Designing an antibody Fv against a protein adenylyltransferase

Target sequence: MITLEDARRVIREHFDELRKLYGVKDIEIFGSYARNEQRTDSDLDLLVEFEQPVGLLTISMLQVHLSELLGVEVDVVPKNSLRKELWDEVSREAVKV

Starting Fv, with VH and VL each numbered sequentially: VH: QVQLVQSGAEVKKPGSSVKVSCKASGGTKTISVNSWVRQAPGQGLEWMGWIFEVIGSTNYAQKFQGRVIITADESSNTAYMELNSLKSEDTAVYYCAKLLIYYPDDEEDTEIDEFEIWGQGTMVTVSS VL: DIVLTQTPLSLPVSLGDQASISCRSSQSLQYKYYDADLHWYLQKPGQSPKLLIYKTSERASGVPDRFSGSGSGTDFTLKISRVEAEDLGVYFCSQLQKTLPQTFGAGTKLELK

Computed backbone of the complex, before any changes:
């Protein structure tokens, strides 16, 4: 089980690659990891801003790539696709990588 | 501009193996997923597996786990699907598909387009 | 695995008819934070499949606007407002989720009466 700081460090180390490959502009961590409440089977929830809109397959490839790097299941949520009713909750807890 | 050309038709005996090649010409190597799908005569499409070429990660359908090996050779722009322990029900047309994400890194592109390109198919017949 | 059920399996039409094809998933494609999408493919006789609709409703490059996709959750629909001869063939719905395997519906054959 990795910590919030472990996830931030690894993502930062690979950020230039992620930007080049997937058009990632910004990444924030939210959910249980951001609250330090993660369990062994918790997904790492990432709120991702892209330089331009992307399709589901790009999201899936980014998820697979990050899951391999981090050794945990990653859930990539495009910032512009986030359900409106969840905006306040997610925005309050999101932690910049 | 990207084209996928697959190797030719094959006739195989039960218990043998087949390795189908899928060569890409042209295009970018920015992001690529090589996917394999088969279609038995008169039947629908059945996904077999894929390789995320950037990281070399493979994912196989449960039905084919242990029998299928998907690889990619970057130097030749060729992906391969090997299916072992062939049975008569493996008789099908085998398609490769390649997803190319056109990733704009210049001023002319407005958004990322996801291209999906399929090869022509390779008929594999398994008969005694 | 997610099972996609298409109806009808065969759809006889006359040229100029409207056509409607249904795809139902065994699990909701609505995730907690956002919706996953459904794709549609057309396979013409003797050809490999070709992407027709992605993200449930977005037409792939070169696809005429007589094709439209809609739906959410478990129920998705492809419509053709005026069937033309080049539209004949087998239509497949397909889904791709996170790390789950890609799956296809069984196909709907659009054919002349």

All structures and binding effects described here come from computer prediction, not from laboratory measurement.

1. Q: VH Leu99 and VL Leu96 both rest against target Leu57 in the starting design, our first reference. What does VH Leu99→Ala + VL Leu96→Trp do? A: The pair is predicted to be harmless but no help, so the reference stays. Both new residues still touch Leu57, and VH Glu114 now reaches it too. Shrinking one side chain while enlarging the other may preserve the hydrophobic cover.

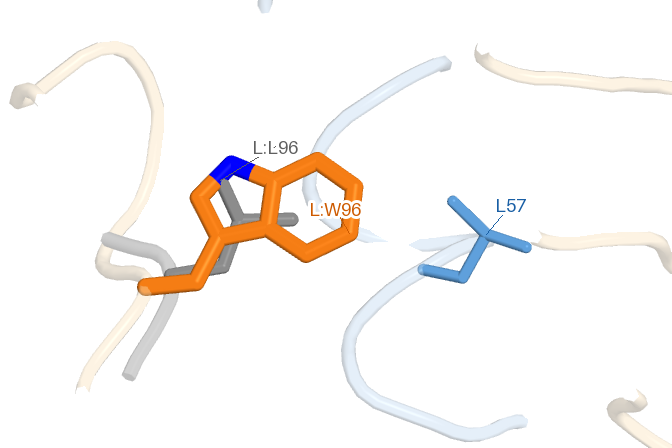
VL Leu96→Trp beside target Leu57, with the old side chain gray, the new one orange and the target blue. Throughout, dashed lines are the polar contacts of just the one model drawn; the discussion ignores those that don't recur across predictions.

2. Q: VH Glu114 hydrogen-bonds to target Thr58 and the Gly55 backbone, while VL Thr99 has no steady contact. How does VH Glu114→Phe + VL Thr99→Lys fare? A: The modelled interaction is about as strong as before, and neither change is kept. Phe114 trades the hydrogen bonds for packing on target Leu57, and Lys99 forms a salt bridge with target Glu73. Gains and losses may cancel.

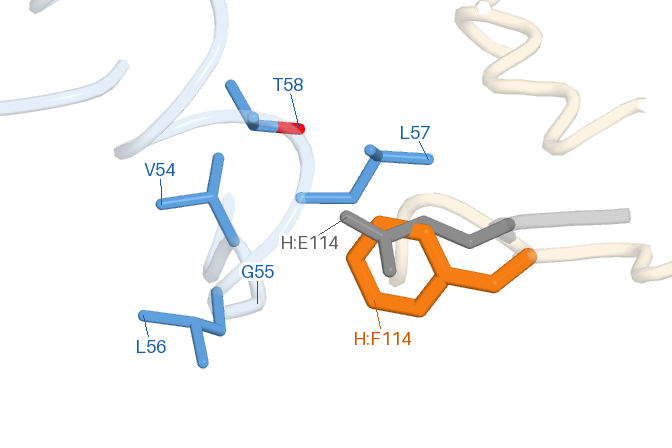
VH Glu114→Phe with target residues Val54 through Thr58.

3. Q: VH Leu99 touches target Leu57. VL Tyr33 lies against target Phe30, Val77, Leu82 and Leu86 and shares a backbone hydrogen bond with Arg83. What follows from VH Leu99→Ile + VL Tyr33→His? A: This variant is predicted to bind more weakly and is dropped. Ile99 still meets Leu57, but His33 retains only Val77. The smaller, more polar ring probably fills this hydrophobic pocket poorly, although the two changes are not separated.

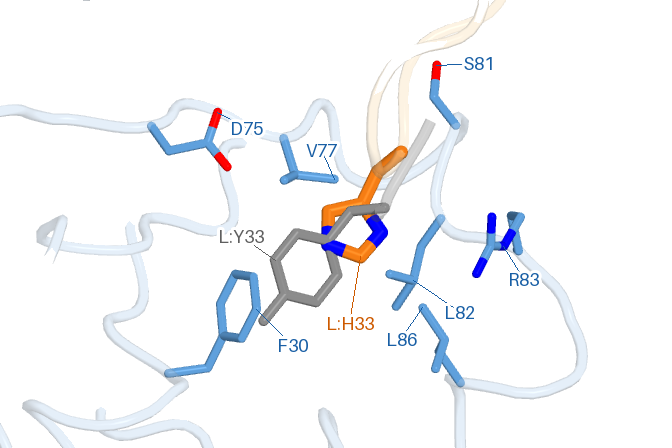
VL Tyr33→His among target Phe30, Val77, Leu82, Arg83 and Leu86.

4. Q: VH Ile55 packs against target Val64, His65 and Glu68, and VH Tyr103 against target Lys20, Tyr22 and Gly23. What is the effect of VH Ile55→Asp + VH Tyr103→Trp? A: Predicted binding is essentially unchanged, so the reference stands. Asp55 only grazes Val64, while Trp103 leans on target Leu21 and hydrogen-bonds to its backbone. Either that offsets the lost packing or neither site contributes much.

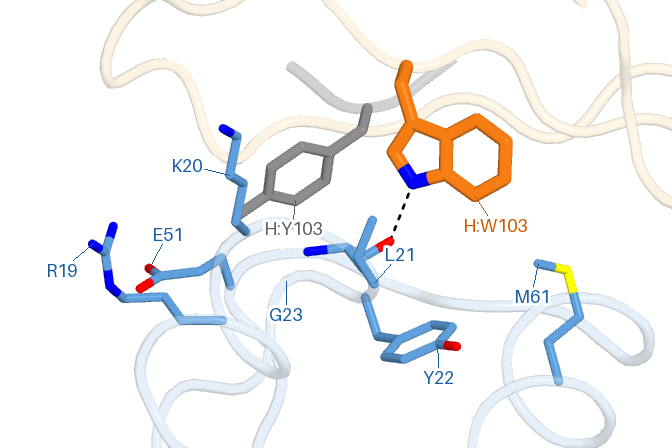
VH Tyr103→Trp near target Lys20, Leu21, Tyr22 and Gly23.

5. Q: VH Phe52 contacts target Met61 and Val64. VL Tyr34 covers target Val77, Pro78 and Ser81 and hydrogen-bonds to the Val76 backbone. What happens with VH Phe52→Tyr + VL Tyr34→Gly? A: The modelled interaction gets weaker, and the pair is discarded. Tyr52 keeps only Val64, Gly34 has no steady contact, and VL Tyr31 loses its backbone bond to target Arg83. Glycine removes a broad packing surface and may also loosen CDR-L1, making it the likelier cause.

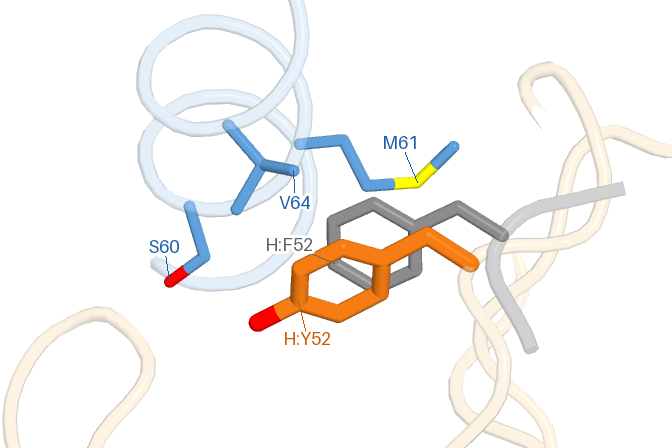
VH Phe52→Tyr with target Ser60, Met61 and Val64.

6. Q: VH Ile31 sits against target Leu21, Tyr22 and Met61, and VH Leu99 against target Leu57. What comes of VH Ile31→Asn + VH Leu99→Thr? A: The variant is predicted to bind much more tightly and becomes the reference. Asn31 hydrogen-bonds to the Leu21 backbone, and Thr99 still touches Leu57. Nearby, VH Trp50 gains Met61, VH Val54 gains Leu21 and VH Ile101 gains Leu57, though a few other contacts lapse. The amide suits an exposed backbone group, and less bulk may let the loops settle closer. Neither change can be credited alone.

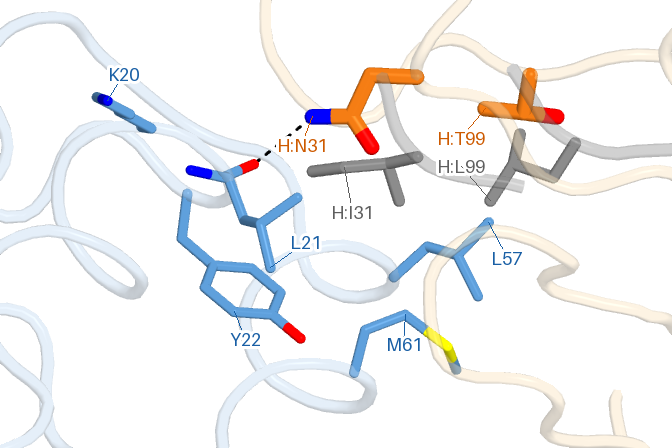
VH Ile31→Asn + VH Leu99→Thr with target Leu21, Tyr22, Leu57 and Met61.

7. Q: Neither VH Ile112 nor VL Leu100 touches the target steadily. Does VH Ile112→Asp + VL Leu100→Ala matter? A: It is predicted to be helpful, and both changes join the reference. The new residues make no steady contact either, but VL Lys98 gains packing on target Leu56 and a hydrogen bond to Gln63. The effect is presumably indirect, perhaps through loop shape; contacts at the changed sites do not explain it.

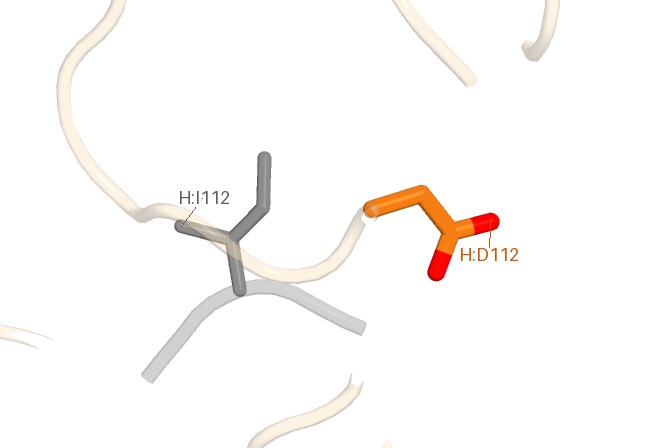
VH Ile112→Asp, with the earlier binder overlaid on the variant's pose and no target residue near enough to draw.

8. Q: VL Tyr31 touches target Leu56 and bonds through its backbone to Arg83. VL Tyr34 lies along target Val76, Val77, Pro78 and Ser81. VL Lys98 contacts target Leu56, Ser60 and Gln63 and forms a salt bridge with Asp75. How does VL Tyr31→Trp + VL Tyr34→Met + VL Lys98→Tyr compare? A: The modelled interaction gets far weaker, so the reference is retained. Trp31 keeps Leu56, Met34 meets target Leu56, Ile59 and Pro78, and Tyr98 lies on Ser60 and Met61 without the salt bridge. VL residues 31 to 33 all lose their backbone bonds to Arg83, suggesting that CDR-L1 has slipped out of position.

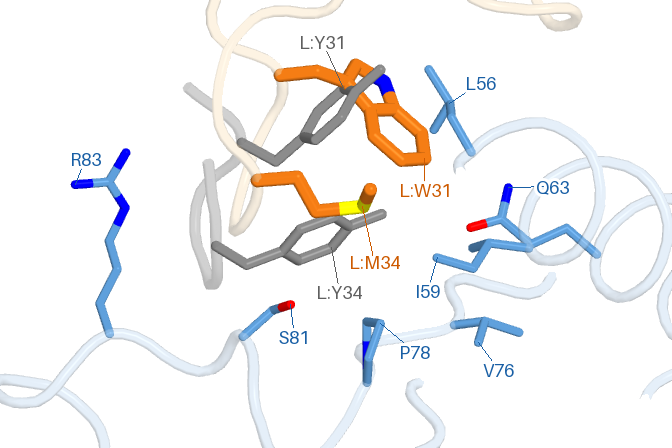
VL Tyr34→Met + VL Tyr31→Trp with target Leu56, Ile59, Pro78 and Arg83.

9. Q: VH Ser57 just brushes target Val64 and Glu68, whereas VH Tyr102 now spreads over target Leu21, Tyr22, Gly23 and Gln52. What does VH Ser57→Met + VH Tyr102→Asp bring? A: The combination is predicted to be harmful and is not kept. Met57 packs on target Met61, Val64 and His65, but Asp102 has no steady partner. A short, charged side chain probably suits this largely uncharged patch poorly, and the methionine's contacts do not appear to compensate.

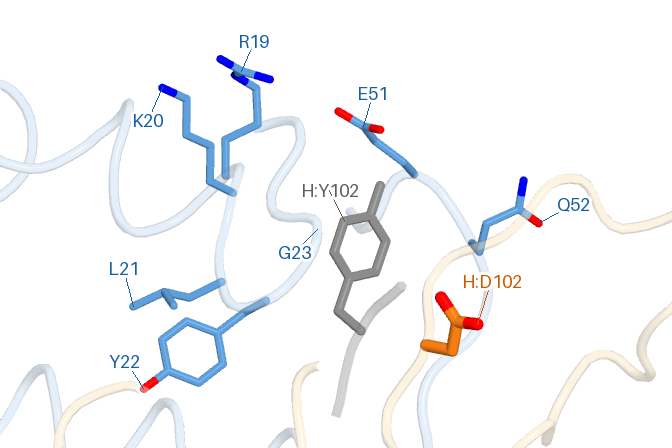
VH Tyr102→Asp near target Leu21, Tyr22, Gly23 and Gln52.

10. Q: VH Phe52 packs on target Tyr22 and Met61, VH Ile55 on target Val64 and His65, and VL Asp35 forms a salt bridge with target Arg83. What results from VH Phe52→Tyr + VH Ile55→Pro + VL Asp35→Thr? A: Much weaker binding is predicted, and all three are set aside. Tyr52 keeps only Met61, Pro55 skims Tyr22 and His65, and Thr35 gives up the salt bridge. VH Ile101 also loses target Leu57 and its backbone bond to Thr58. Since aspartate at VH 55 was tolerated in variant 4, proline's backbone constraint may matter more than the lost packing.

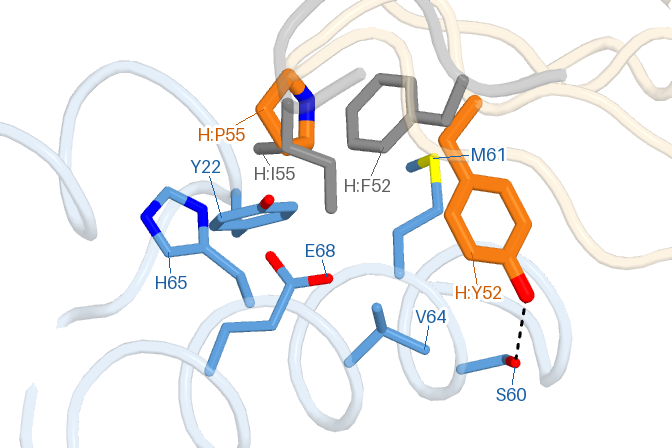
VH Phe52→Tyr + VH Ile55→Pro with target Tyr22, Met61, Val64 and His65.

11. Q: VH Val33 touches target Leu57 and Met61, VH Tyr102 covers target Leu21 to Gly23 and Gln52, and VL Tyr33 fills the pocket around target Phe30. How does VH Val33→Leu + VH Tyr102→Met + VL Tyr33→Leu perform? A: The trio is predicted to be very harmful and is dropped. VH Leu33 keeps only Leu57, and Met102 shifts to target Tyr22, Val54 and Thr58. VL Leu33 touches just target Ser81, and the CDR-L1 backbone bonds to Arg83 disappear. Together with variant 3, this suggests that the pocket needs a large aromatic ring.

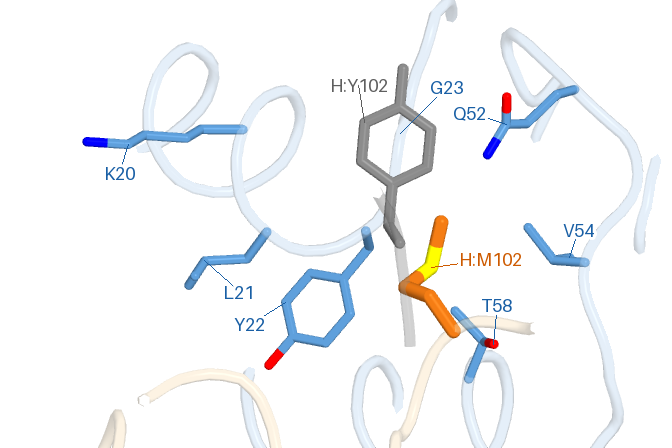
VH Tyr102→Met with target Leu21, Tyr22, Val54 and Thr58.

12. Q: VH Phe52 rests on target Tyr22 and Met61, VH Tyr102 on target Leu21 to Gly23 and Gln52, and VL Asp35 pairs with target Arg83. What about VH Phe52→Tyr + VH Tyr102→Asn + VL Asp35→Gln? A: The modelled interaction holds roughly level, leaving the reference in place. Tyr52 keeps its packing and adds a hydrogen bond to Tyr22. Asn102 retains Leu21 and Tyr22 and bonds through its backbone to target Thr58, while Gln35 loses the salt bridge. The new bonds may offset the losses, so neither that bridge nor a ring at VH 102 seems indispensable.

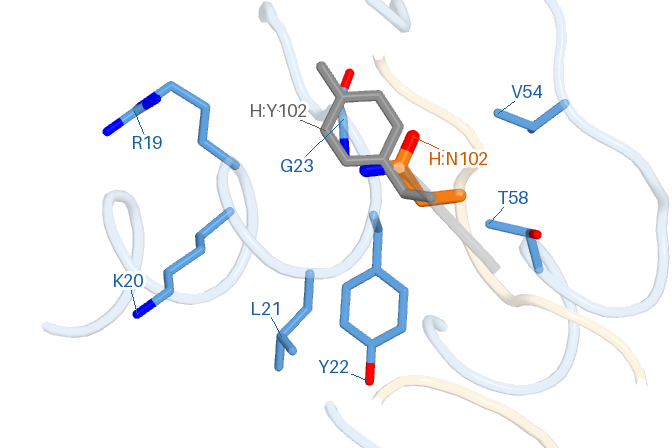
VH Tyr102→Asn with target Leu21, Tyr22, Gly23 and Thr58.

13. Q: VH Leu100 hardly reaches target Thr58. VL Tyr34 packs on target Val77, Pro78 and Ser81 and hydrogen-bonds to the Val76 backbone. What does VH Leu100→Met + VL Tyr34→Phe do? A: Binding is predicted to weaken, so neither is carried forward. Met100 has no steady contact; Phe34 keeps the packing and adds target Leu56 but lacks the hydrogen bond. Variant 12 lost that bond without overall harm, so the contacts leave this result unexplained. VH 100 may help shape CDR-H3.

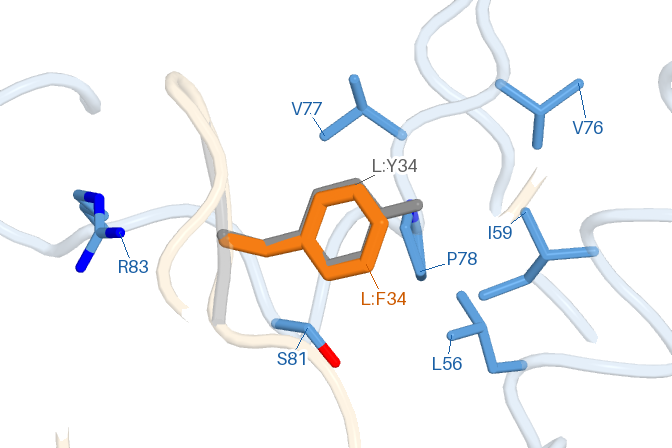
VL Tyr34→Phe with target Leu56, Val76, Val77, Pro78 and Ser81.

14. Q: Next to the marginal VH Leu100, VH Ile101 contacts target Tyr22, Leu57, Thr58 and Met61, with a backbone hydrogen bond to Thr58. What follows from VH Leu100→Ile + VH Ile101→Phe? A: The modelled interaction gets much weaker, and the reference stays. Ile100 makes no steady contact. Phe101 keeps only its packing on Thr58 and Met61, and VH Tyr102 loses target Leu21 and Gln52. The ring may be too bulky for this recess, though branching at VH 100 could also disturb the loop.

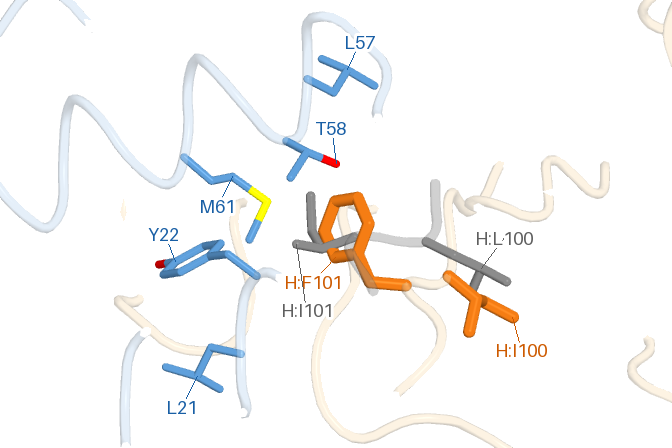
VH Ile101→Phe + VH Leu100→Ile with target Tyr22, Leu57, Thr58 and Met61.

15. Q: VH Tyr102 spans target Leu21, Tyr22, Gly23 and Gln52, and VL Leu96 meets target Leu57. How does VH Tyr102→Val + VL Leu96→Ile fare? A: This variant is predicted to bind far more weakly and is discarded. Val102 reaches only Leu21, Ile96 touches target Leu56 and Leu57, and VH Val33 loses target Met61. Valine probably covers too little of the patch and, unlike asparagine, gains no hydrogen bond in return. The VL change may contribute too.

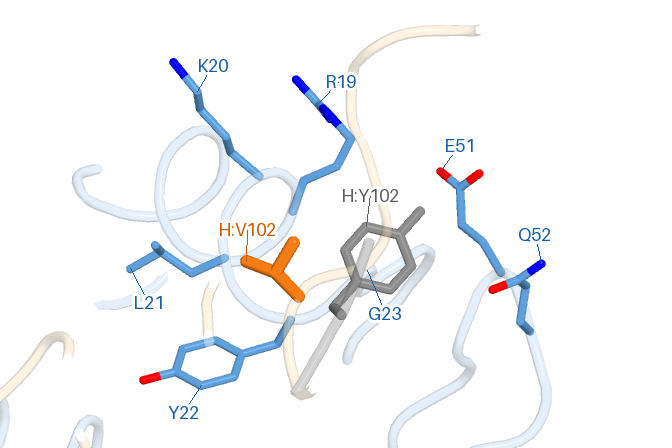
VH Tyr102→Val near target Leu21, Tyr22, Gly23 and Gln52.

16. Q: VH Phe52 packs on target Tyr22 and Met61. VL Tyr31 touches target Leu56 and bonds through its backbone to Arg83, while VL Glu58 has no steady contact. What is the effect of VH Phe52→Tyr + VL Tyr31→Glu + VL Glu58→Asn? A: The modelled interaction gets stronger, and all three enter the reference. Tyr52 adds a hydrogen bond to Tyr22, Glu31 leaves Leu56 but keeps the Arg83 bond, and Asn58 stays out of contact. CDR-H3 gains contacts with target Lys20, Gln52 and Leu56, while VL Tyr34 loses its bond to Val76. The Tyr52 hydroxyl plausibly helps, but mixed results in variants 5, 10 and 12 suggest that it depends on the accompanying changes.

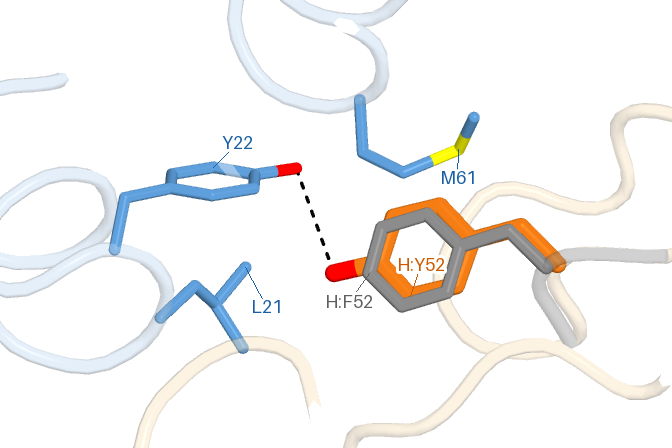
VH Phe52→Tyr with target Leu21, Tyr22 and Met61.

The best design is variant 16, which includes the changes from variants 6 and 7. It is predicted to bind much more tightly than the start, with a confidently modelled interface.

Final sequence: VH: QVQLVQSGAEVKKPGSSVKVSCKASGGTKTNSVNSWVRQAPGQGLEWMGWIYEVIGSTNYAQKFQGRVIITADESSNTAYMELNSLKSEDTAVYYCAKTLIYYPDDEEDTEDDEFEIWGQGTMVTVSS VL: DIVLTQTPLSLPVSLGDQASISCRSSQSLQEKYYDADLHWYLQKPGQSPKLLIYKTSNRASGVPDRFSGSGSGTDFTLKISRVEAEDLGVYFCSQLQKTAPQTFGAGTKLELK

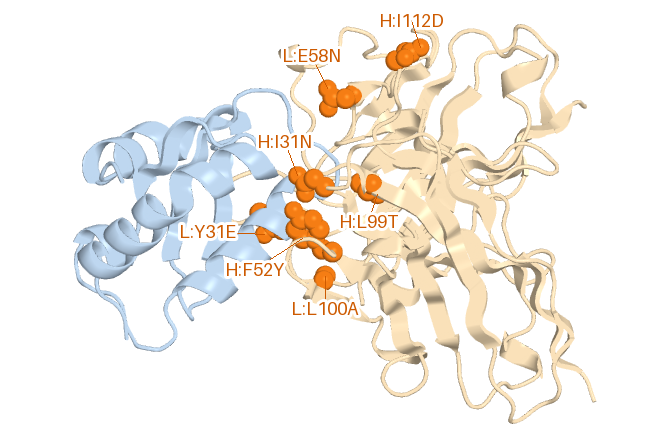
The whole final complex, with the target pale blue, the binder pale orange and the side chains that differ from the start as orange spheres.

The predictions favor compact hydrophobic packing around target Leu57 and Met61, supplied by VH Val33, Trp50 and Ile101 and VL Leu96, with a small threonine at VH 99. Near target Leu21 and Tyr22, they favor side chains that hydrogen-bond or cover the surface broadly: VH Asn31, Tyr52 and Tyr102.

On the VL side, they favor tyrosine at 33 for the pocket of target Phe30, Val77, Leu82 and Leu86, tyrosine at 34 over Pro78, and a CDR-L1 backbone placed to bond with Arg83. VL 31 needs no ring, and VL Lys98 supplies a positive charge opposite target Asp75. Away from the contacts, VH Asp112 and VL Ala100 are favored as a pair.

Because changes always came in groups, the warnings are inferences. The predictions argue against replacing either VL tyrosine at 33 or 34, placing proline at VH 55 or a bulky ring at VH 101, altering VH Leu100, and using aspartate, methionine or valine at VH 102.